The target is YabP, a sporulation protein from bacteria of the family Bacillaceae.

Target sequence: MQFDANGYKNERDRERDHELKLVNRRRMELTGVKDVDSFDTEEFLLQTTLGYLVVRGENLHMKNLNVEEGLLTIQGKIEAFSYIDDHQGNKGKGFLSKIFK

The starting design is an 85-residue minibinder: SEEEEEEIEKEAKEYMEKIKKLKEEYDKIEGVSVSVEEDEDGLFSFRLRTPDDEVTVTVSKKRLRLMLRLMIFYYKLIKKALEEQ

Folding the sequences together gives this model.
Amino acid sequence: MQFDANGYKNERDRERDHELKLVNRRRMELTGVKDVDSFDTEEFLLQTTLGYLVVRGENLHMKNLNVEEGLLTIQGKIEAFSYIDDHQGNKGKGFLSKIFK
Amino acid sequence: SEEEEEEIEKEAKEYMEKIKKLKEEYDKIEGVSVSVEEDEDGLFSFRLRTPDDEVTVTVSKKRLRLMLRLMIFYYKLIKKALEEQ
């Protein structure tokens, strides 16, 4: 039996679940948000426990953000959202590679 | 490490000074209520209340830059909305 720094045997610590709830394309409720990399009224770039997430729309703004709890609510007209899987070194070229060939 | 904690404290102080100055600009806007508070757990909360909306941003000390960026973002949105009235 092995112990980590806080006294538990643990081989797989899990970060918070990432959930996305879209309500009427006017409100997006997110869990598992690790950070907000960029934002403006047309685009948000978020770090989540499952990777980067791009949210696109019009008149977007954050209603509630609690980074320590990983909670984020975005309001506005939600047009699209996409996950990007090119942040790991062994993944190679992902989303951007498909666009640029 | 002590060096990492000192750097975080220095940056937090710098960002808090900017946040306080921006709050003073918010305070000049009628119909808008803004608070920036630190709770007992060391978390910082920006709360913005307008007649139509209420916004809450809660971050740790090391993310005060994000709070400032959000405050600037909302300040610009509010000023633009007032110009269109």

The site lies mostly on target strands, running from Lys34 to Thr41 and from Leu60 to Glu68, with Gln75 nearby. It mixes charged residues with nonpolar ones such as Val36, Phe39, Met62, Leu65 and Val67. The binder's third strand pairs with the target backbone at Lys63, Leu65 and Val67, while its second helix lies across the nonpolar side chains.

All structures and outcomes here are computed, with each effect judged by comparing modelled interfaces, and nothing is measured. Each variant is built on and compared with the parent sequence, meaning the best design so far.

What happens with Thr58Tyr and Ser60Lys together? Binder Thr58 pairs with the backbone of target Leu65 and Val67 and rests against Asn66, while binder Ser60, in a loop, hydrogen-bonds to target Glu68.

Prediction: The variant scores level with the parent sequence, which stays. Tyr58 keeps the strand pairing, as expected for bonds made by the backbone. Lys60 lies against Glu68 but forms neither a hydrogen bond nor a salt bridge.

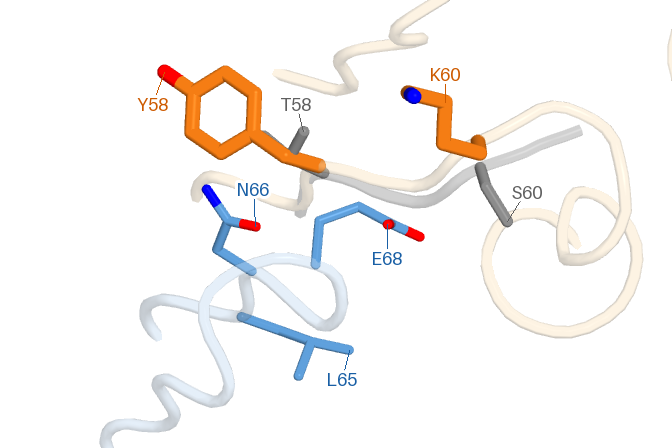
Thr58Tyr and Ser60Lys near target Leu65, Asn66 and Glu68, with old side chains gray, new ones orange and target residues blue. The close-ups each come from a single predicted structure, whose polar contacts are dashed; the discussion ignores those that don't recur across predictions.

How does the binder respond to Ser60Asp with Phe73Ser? Ser60 bonds to target Glu68, and binder Phe73, on the second helix, covers target Phe39, Asp40, Thr41 and His61.

Prediction: There is no clear change, and neither edit is kept. Asp60 only grazes target Val67, and Ser73 hardly reaches Phe39. New contacts, including binder Val59 against Val67, may compensate, but the contacts do not fully explain why losing the ring costs so little.

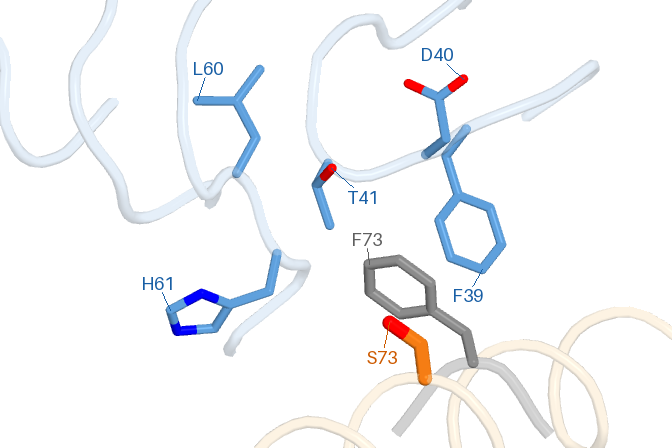
Phe73Ser beside target Phe39, Asp40, Thr41, Leu60 and His61.

What does Arg63Ala do on its own? In the binder's loop, Arg63 forms a salt bridge with target Asp35 and leans on Val67.

Prediction: The edit is predicted to destabilize the complex and is dropped. Ala63 makes no lasting target contact, probably because a methyl group is too short to reach either partner.

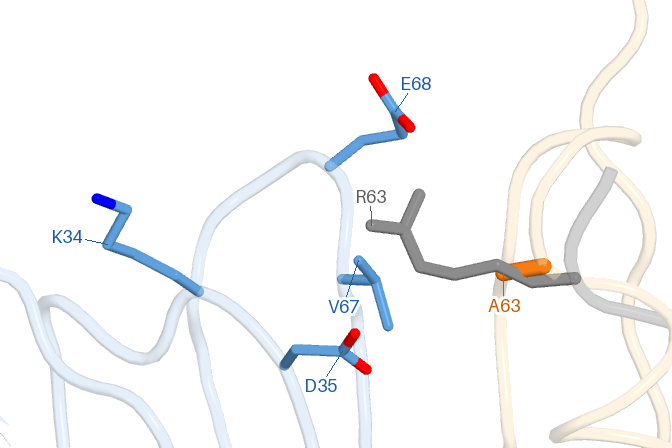
Arg63Ala with target Lys34, Asp35, Val67 and Glu68.

Does Glu14Ile make a difference? Glu14 sits on the binder's first helix and has no regular contact with the target.

Prediction: Predicted affinity holds steady, so the parent sequence stands. Ile14 is also away from the interface, which likely explains the indifference.

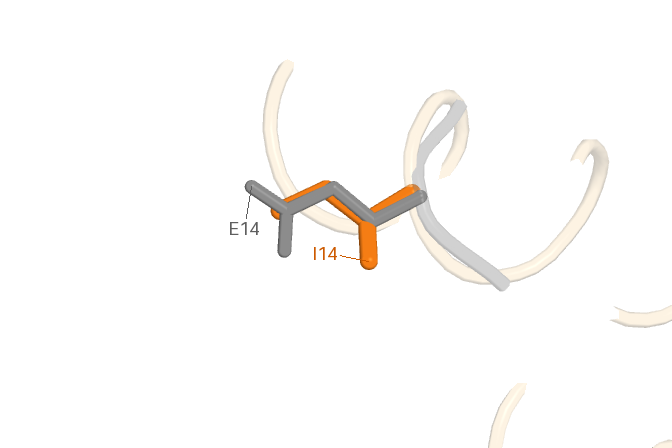
Glu14Ile, with no target residue close enough to be drawn.

What comes of pairing Arg63His with Glu83Ala? Arg63 touches target Asp35 and Val67, whereas Glu83, near the end of the binder's second helix, makes no consistent contact.

Prediction: The variant is a better predicted binder and becomes the parent sequence. His63 gives up the salt bridge but stays against Val67, which binder Val59 now touches too. Ala83 remains off the target. A compact ring may suit this spot, although the gain cannot be assigned to either edit alone.

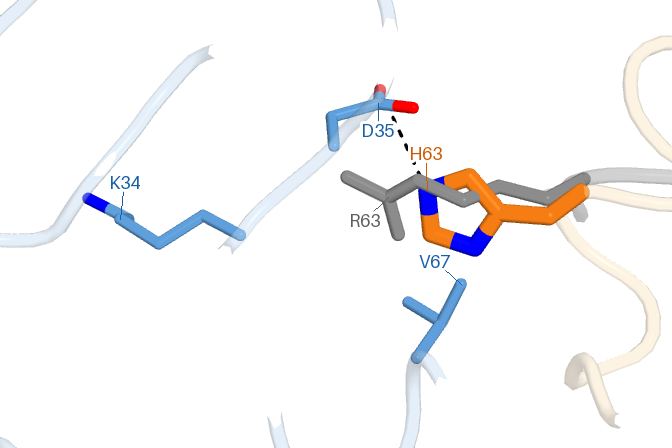
Arg63His near target Lys34, Asp35 and Val67, with the old binder laid onto the new pose.

What is the effect of Leu70Gln? From the binder's second helix, Leu70 presses against target Phe39 and Met62.

Prediction: Predicted affinity falls sharply, and the edit is rejected. The model no longer places the binder with confidence. Glutamine is close to leucine in size, so the likely problem is a polar amide among nonpolar neighbours that cannot satisfy its hydrogen bonds.

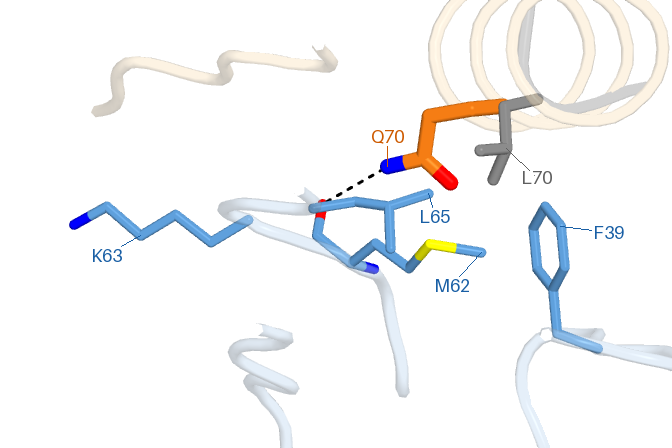
Leu70Gln with target Phe39, Met62, Lys63 and Leu65.

How do His63Ala and Leu68Val fare together? Binder His63 rests on target Val67, and binder Leu68, on the second helix, has no steady contact with the target.

Prediction: This variant scores far below the parent sequence and is discarded. Neither new residue engages the target. The loss echoes the earlier alanine at binder position 63, though Val68 may add to it by disturbing the binder's own helix.

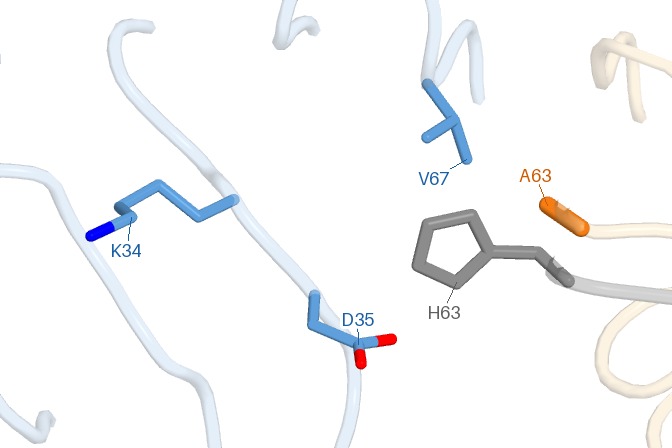
His63Ala near target Lys34, Asp35 and Val67.

What about Leu43Tyr with Tyr74Thr? Leu43, on the binder's second strand, touches target Glu68. Binder Tyr74, on the second helix, lies against target His61 and hydrogen-bonds to the backbone of Met62.

Prediction: By the model, the variant is less likely to bind, so both edits are set aside. Tyr43 adds a hydrogen bond to Glu68, but Thr74 loses touch with the target. The missing tyrosine at 74 plausibly outweighs the new bond.

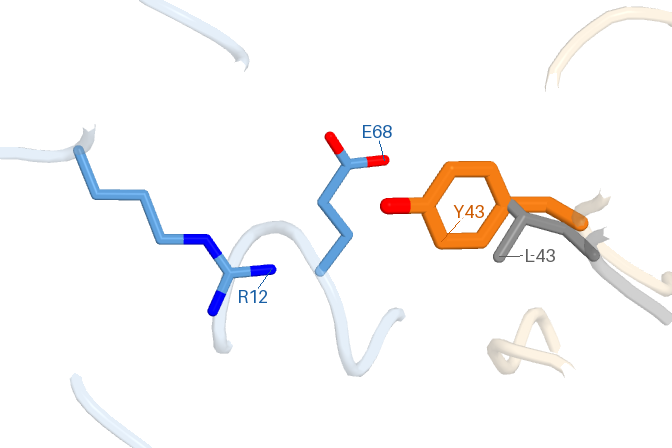
Leu43Tyr beside target Arg12 and Glu68.

What happens when Ser60Gly removes a loop side chain? In the current parent sequence, binder Ser60 no longer holds a steady target contact.

Prediction: The edit is predicted to stabilize the complex and is carried forward. Gly60 makes a backbone hydrogen bond to target Glu68. Glycine may let the loop adopt a shape that is less accessible to serine, lysine or aspartate.

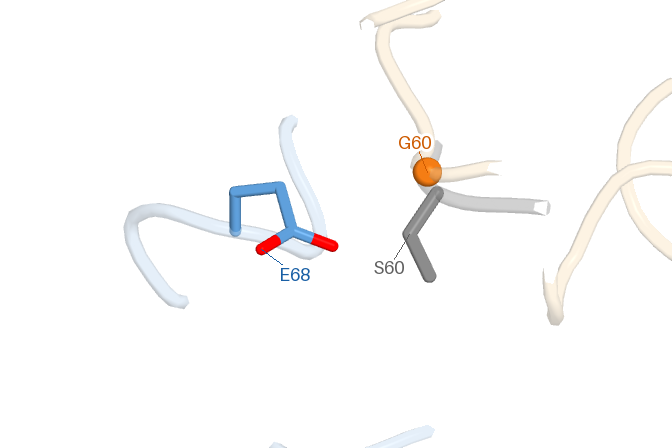
Ser60Gly next to target Glu68.

How does Leu43Asp combine with Arg69Tyr? Binder Leu43 touches target Glu68, and Arg69, on the binder's second helix, lies against target Phe39.

Prediction: The result is a poorer predicted binder, and the parent sequence is retained. Tyr69 still meets Phe39, but Asp43 puts a negative charge close to Glu68. Repulsion is a reasonable explanation, though neither edit is tested alone.

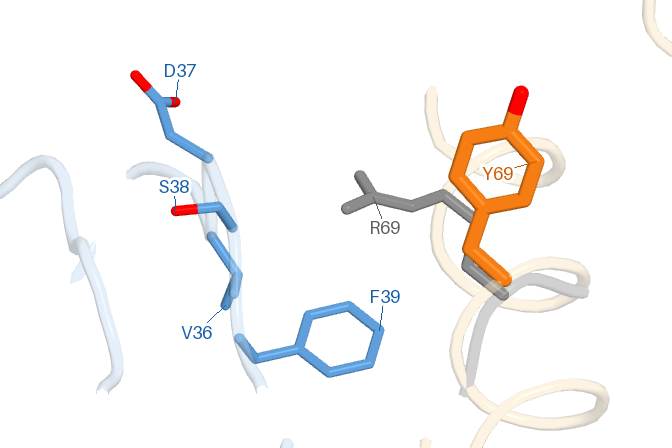
Arg69Tyr with target Val36, Asp37, Ser38 and Phe39.

Does the extra methylene of Asp53Glu matter? Asp53, on the binder's third strand, forms a salt bridge with target Lys63.

Prediction: The variant scores about the same and is not adopted. Glu53 trades the salt bridge for a hydrogen bond to target His61, which suggests that the bridge is replaceable.

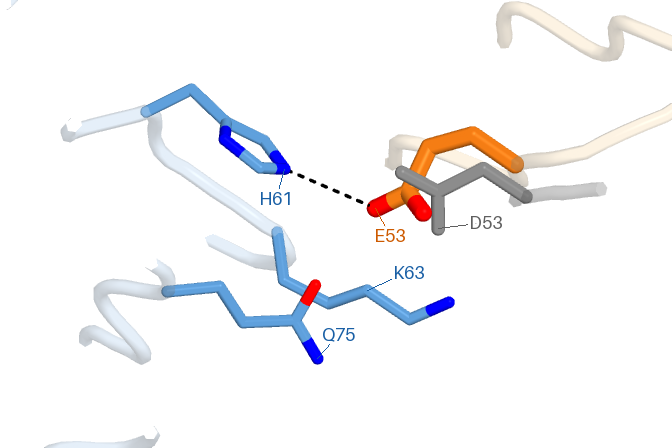
Asp53Glu near target His61, Lys63 and Gln75.

What follows from Thr56Ser with Leu66Phe? Binder Thr56 pairs with the backbone of target Lys63 and Leu65, and binder Leu66, on the second helix, sits against target Val36.

Prediction: The pair is predicted to destabilize the complex severely and is dropped. No reliable bound arrangement emerges. Phenylalanine may be too bulky beside Val36, or serine, which favors strands less than threonine, may loosen the pairing; this variant cannot separate the two.

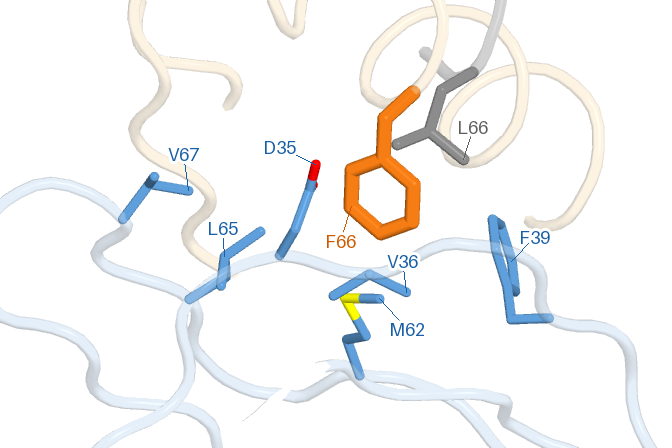
Leu66Phe with target Asp35, Val36, Phe39, Met62, Leu65 and Val67.

Where do Val55His and His63Asn lead? Val55, on the binder's third strand, brushes target Met62 and Lys63, while binder His63 rests on target Val67.

Prediction: Predicted affinity falls, leaving the parent sequence in place. His55 gains a hydrogen bond to the Met62 backbone, but Asn63 only skims target Asp35, Val67 and Glu68. Looser packing on Val67 may be responsible, as may the loss of a strand-favoring valine.

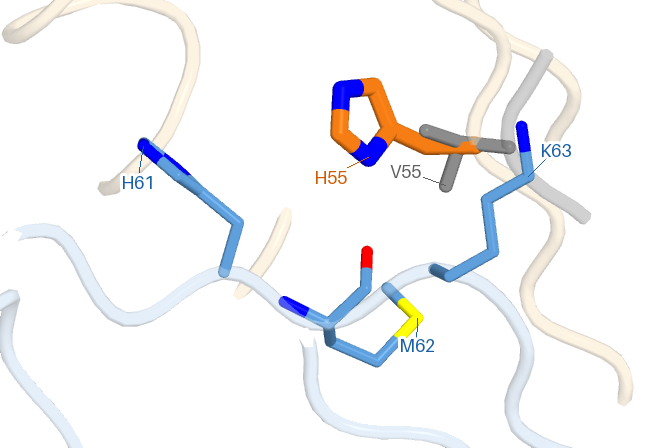
Val55His beside target His61, Met62 and Lys63.

What is the outcome of Glu54Arg with Tyr74Phe? Binder Glu54 lightly touches target Lys63. Binder Tyr74 contacts target His61 and Met62 and bonds to the latter's backbone.

Prediction: The variant scores below the parent sequence and is not kept. Phe74 preserves the packing but lacks the hydroxyl for the hydrogen bond, and Arg54 remains at the fringe of Lys63. A role for the hydroxyl fits the Tyr74Thr variant too, though a positive charge near lysine could also hurt.

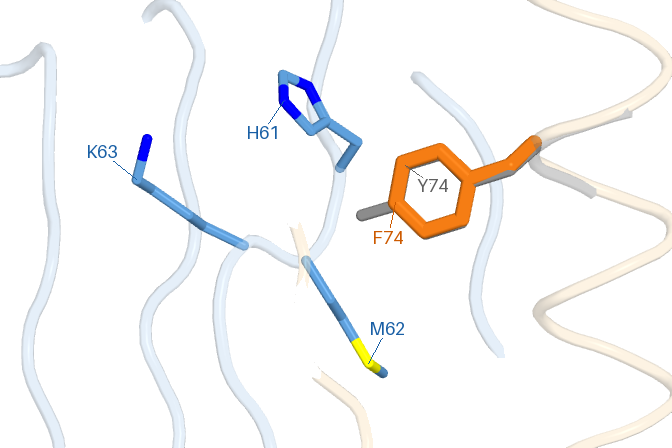
Tyr74Phe with target His61, Met62 and Lys63.

What do Val55Gln and Thr58Ser do to the binder's third strand? Val55 makes only glancing contact with target Met62 and Lys63, and Thr58 pairs with target Leu65 and Val67 beside Asn66.

Prediction: The model finds this variant less likely to bind, and it is passed over. Gln55 settles against target His61 and Lys63, and Ser58 keeps the threonine's contacts, so the contacts do not explain the decline. Both edits remove beta-branched side chains, which might weaken the strand.

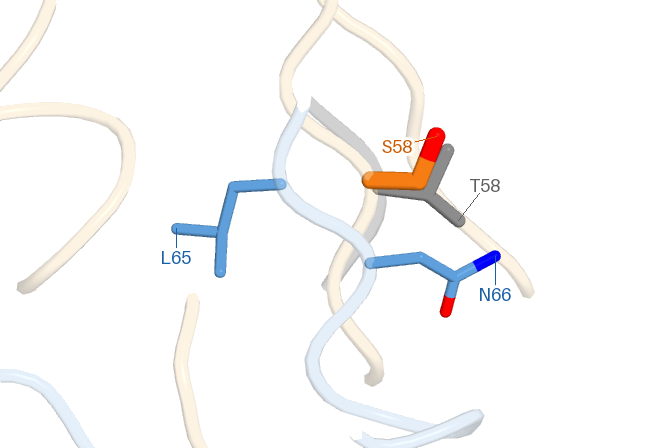
Thr58Ser near target Leu65 and Asn66.

How does Asp53Glu behave alongside Leu70Val? Binder Asp53 forms its salt bridge with target Lys63, and binder Leu70 sits against target Phe39 and Met62.

Prediction: Predicted affinity rises, and both edits join the parent sequence. Val70 keeps both nonpolar partners, Glu53 only brushes target His61, Lys63 and Gln75, and binder Gly60 loses its bond to Glu68. Because Asp53Glu alone changes little, Leu70Val probably drives the gain, perhaps by fitting more comfortably while staying nonpolar.

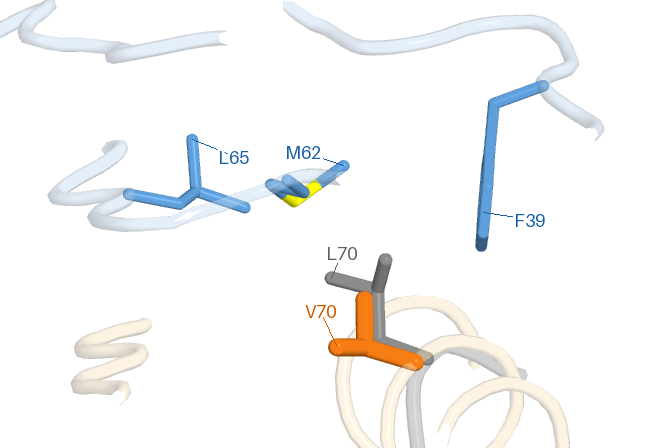
Leu70Val with target Phe39, Met62 and Leu65.

This variant is the best overall, carrying Asp53Glu, Ser60Gly, Arg63His, Leu70Val and Glu83Ala. It is a far better predicted binder than the starting design, and its interface is modelled with confidence. In it, binder His63 also hydrogen-bonds to target Asp35, and binder Arg69 to the backbone of target Asp37.

Final sequence: SEEEEEEIEKEAKEYMEKIKKLKEEYDKIEGVSVSVEEDEDGLFSFRLRTPDEEVTVTVGKKHLRLMLRVMIFYYKLIKKALAEQ

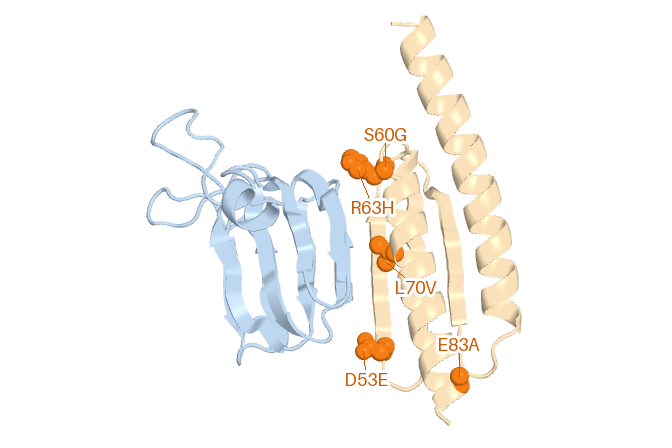
The whole final complex, with the target pale blue, the binder pale orange and side chains that differ from the start as orange spheres.

For this target, the predictions favor a binder strand that pairs with target Lys63, Leu65 and Val67 through binder positions 56 and 58, with valines at 57 and 59 adding nonpolar contact. On the helix, they favor a modest nonpolar side chain at 70, ideally valine among those tried, facing target Phe39 and Met62. In the loop, they favor glycine at 60 and a side chain at 63 that packs on target Val67, such as histidine. Evidence from paired edits also supports keeping Leu66 against target Val36 and Tyr74 for its bond to the Met62 backbone. Binder Phe73 covers a broad patch but appears more negotiable.

The clearest things to avoid, by the model, are a polar residue such as glutamine at binder position 70 and alanine at 63. With less certainty, the predictions also disfavor a bulky ring at 66, a negative charge at 43 beside target Glu68, and replacing the strand's Val55 or Thr56 with side chains less suited to a sheet.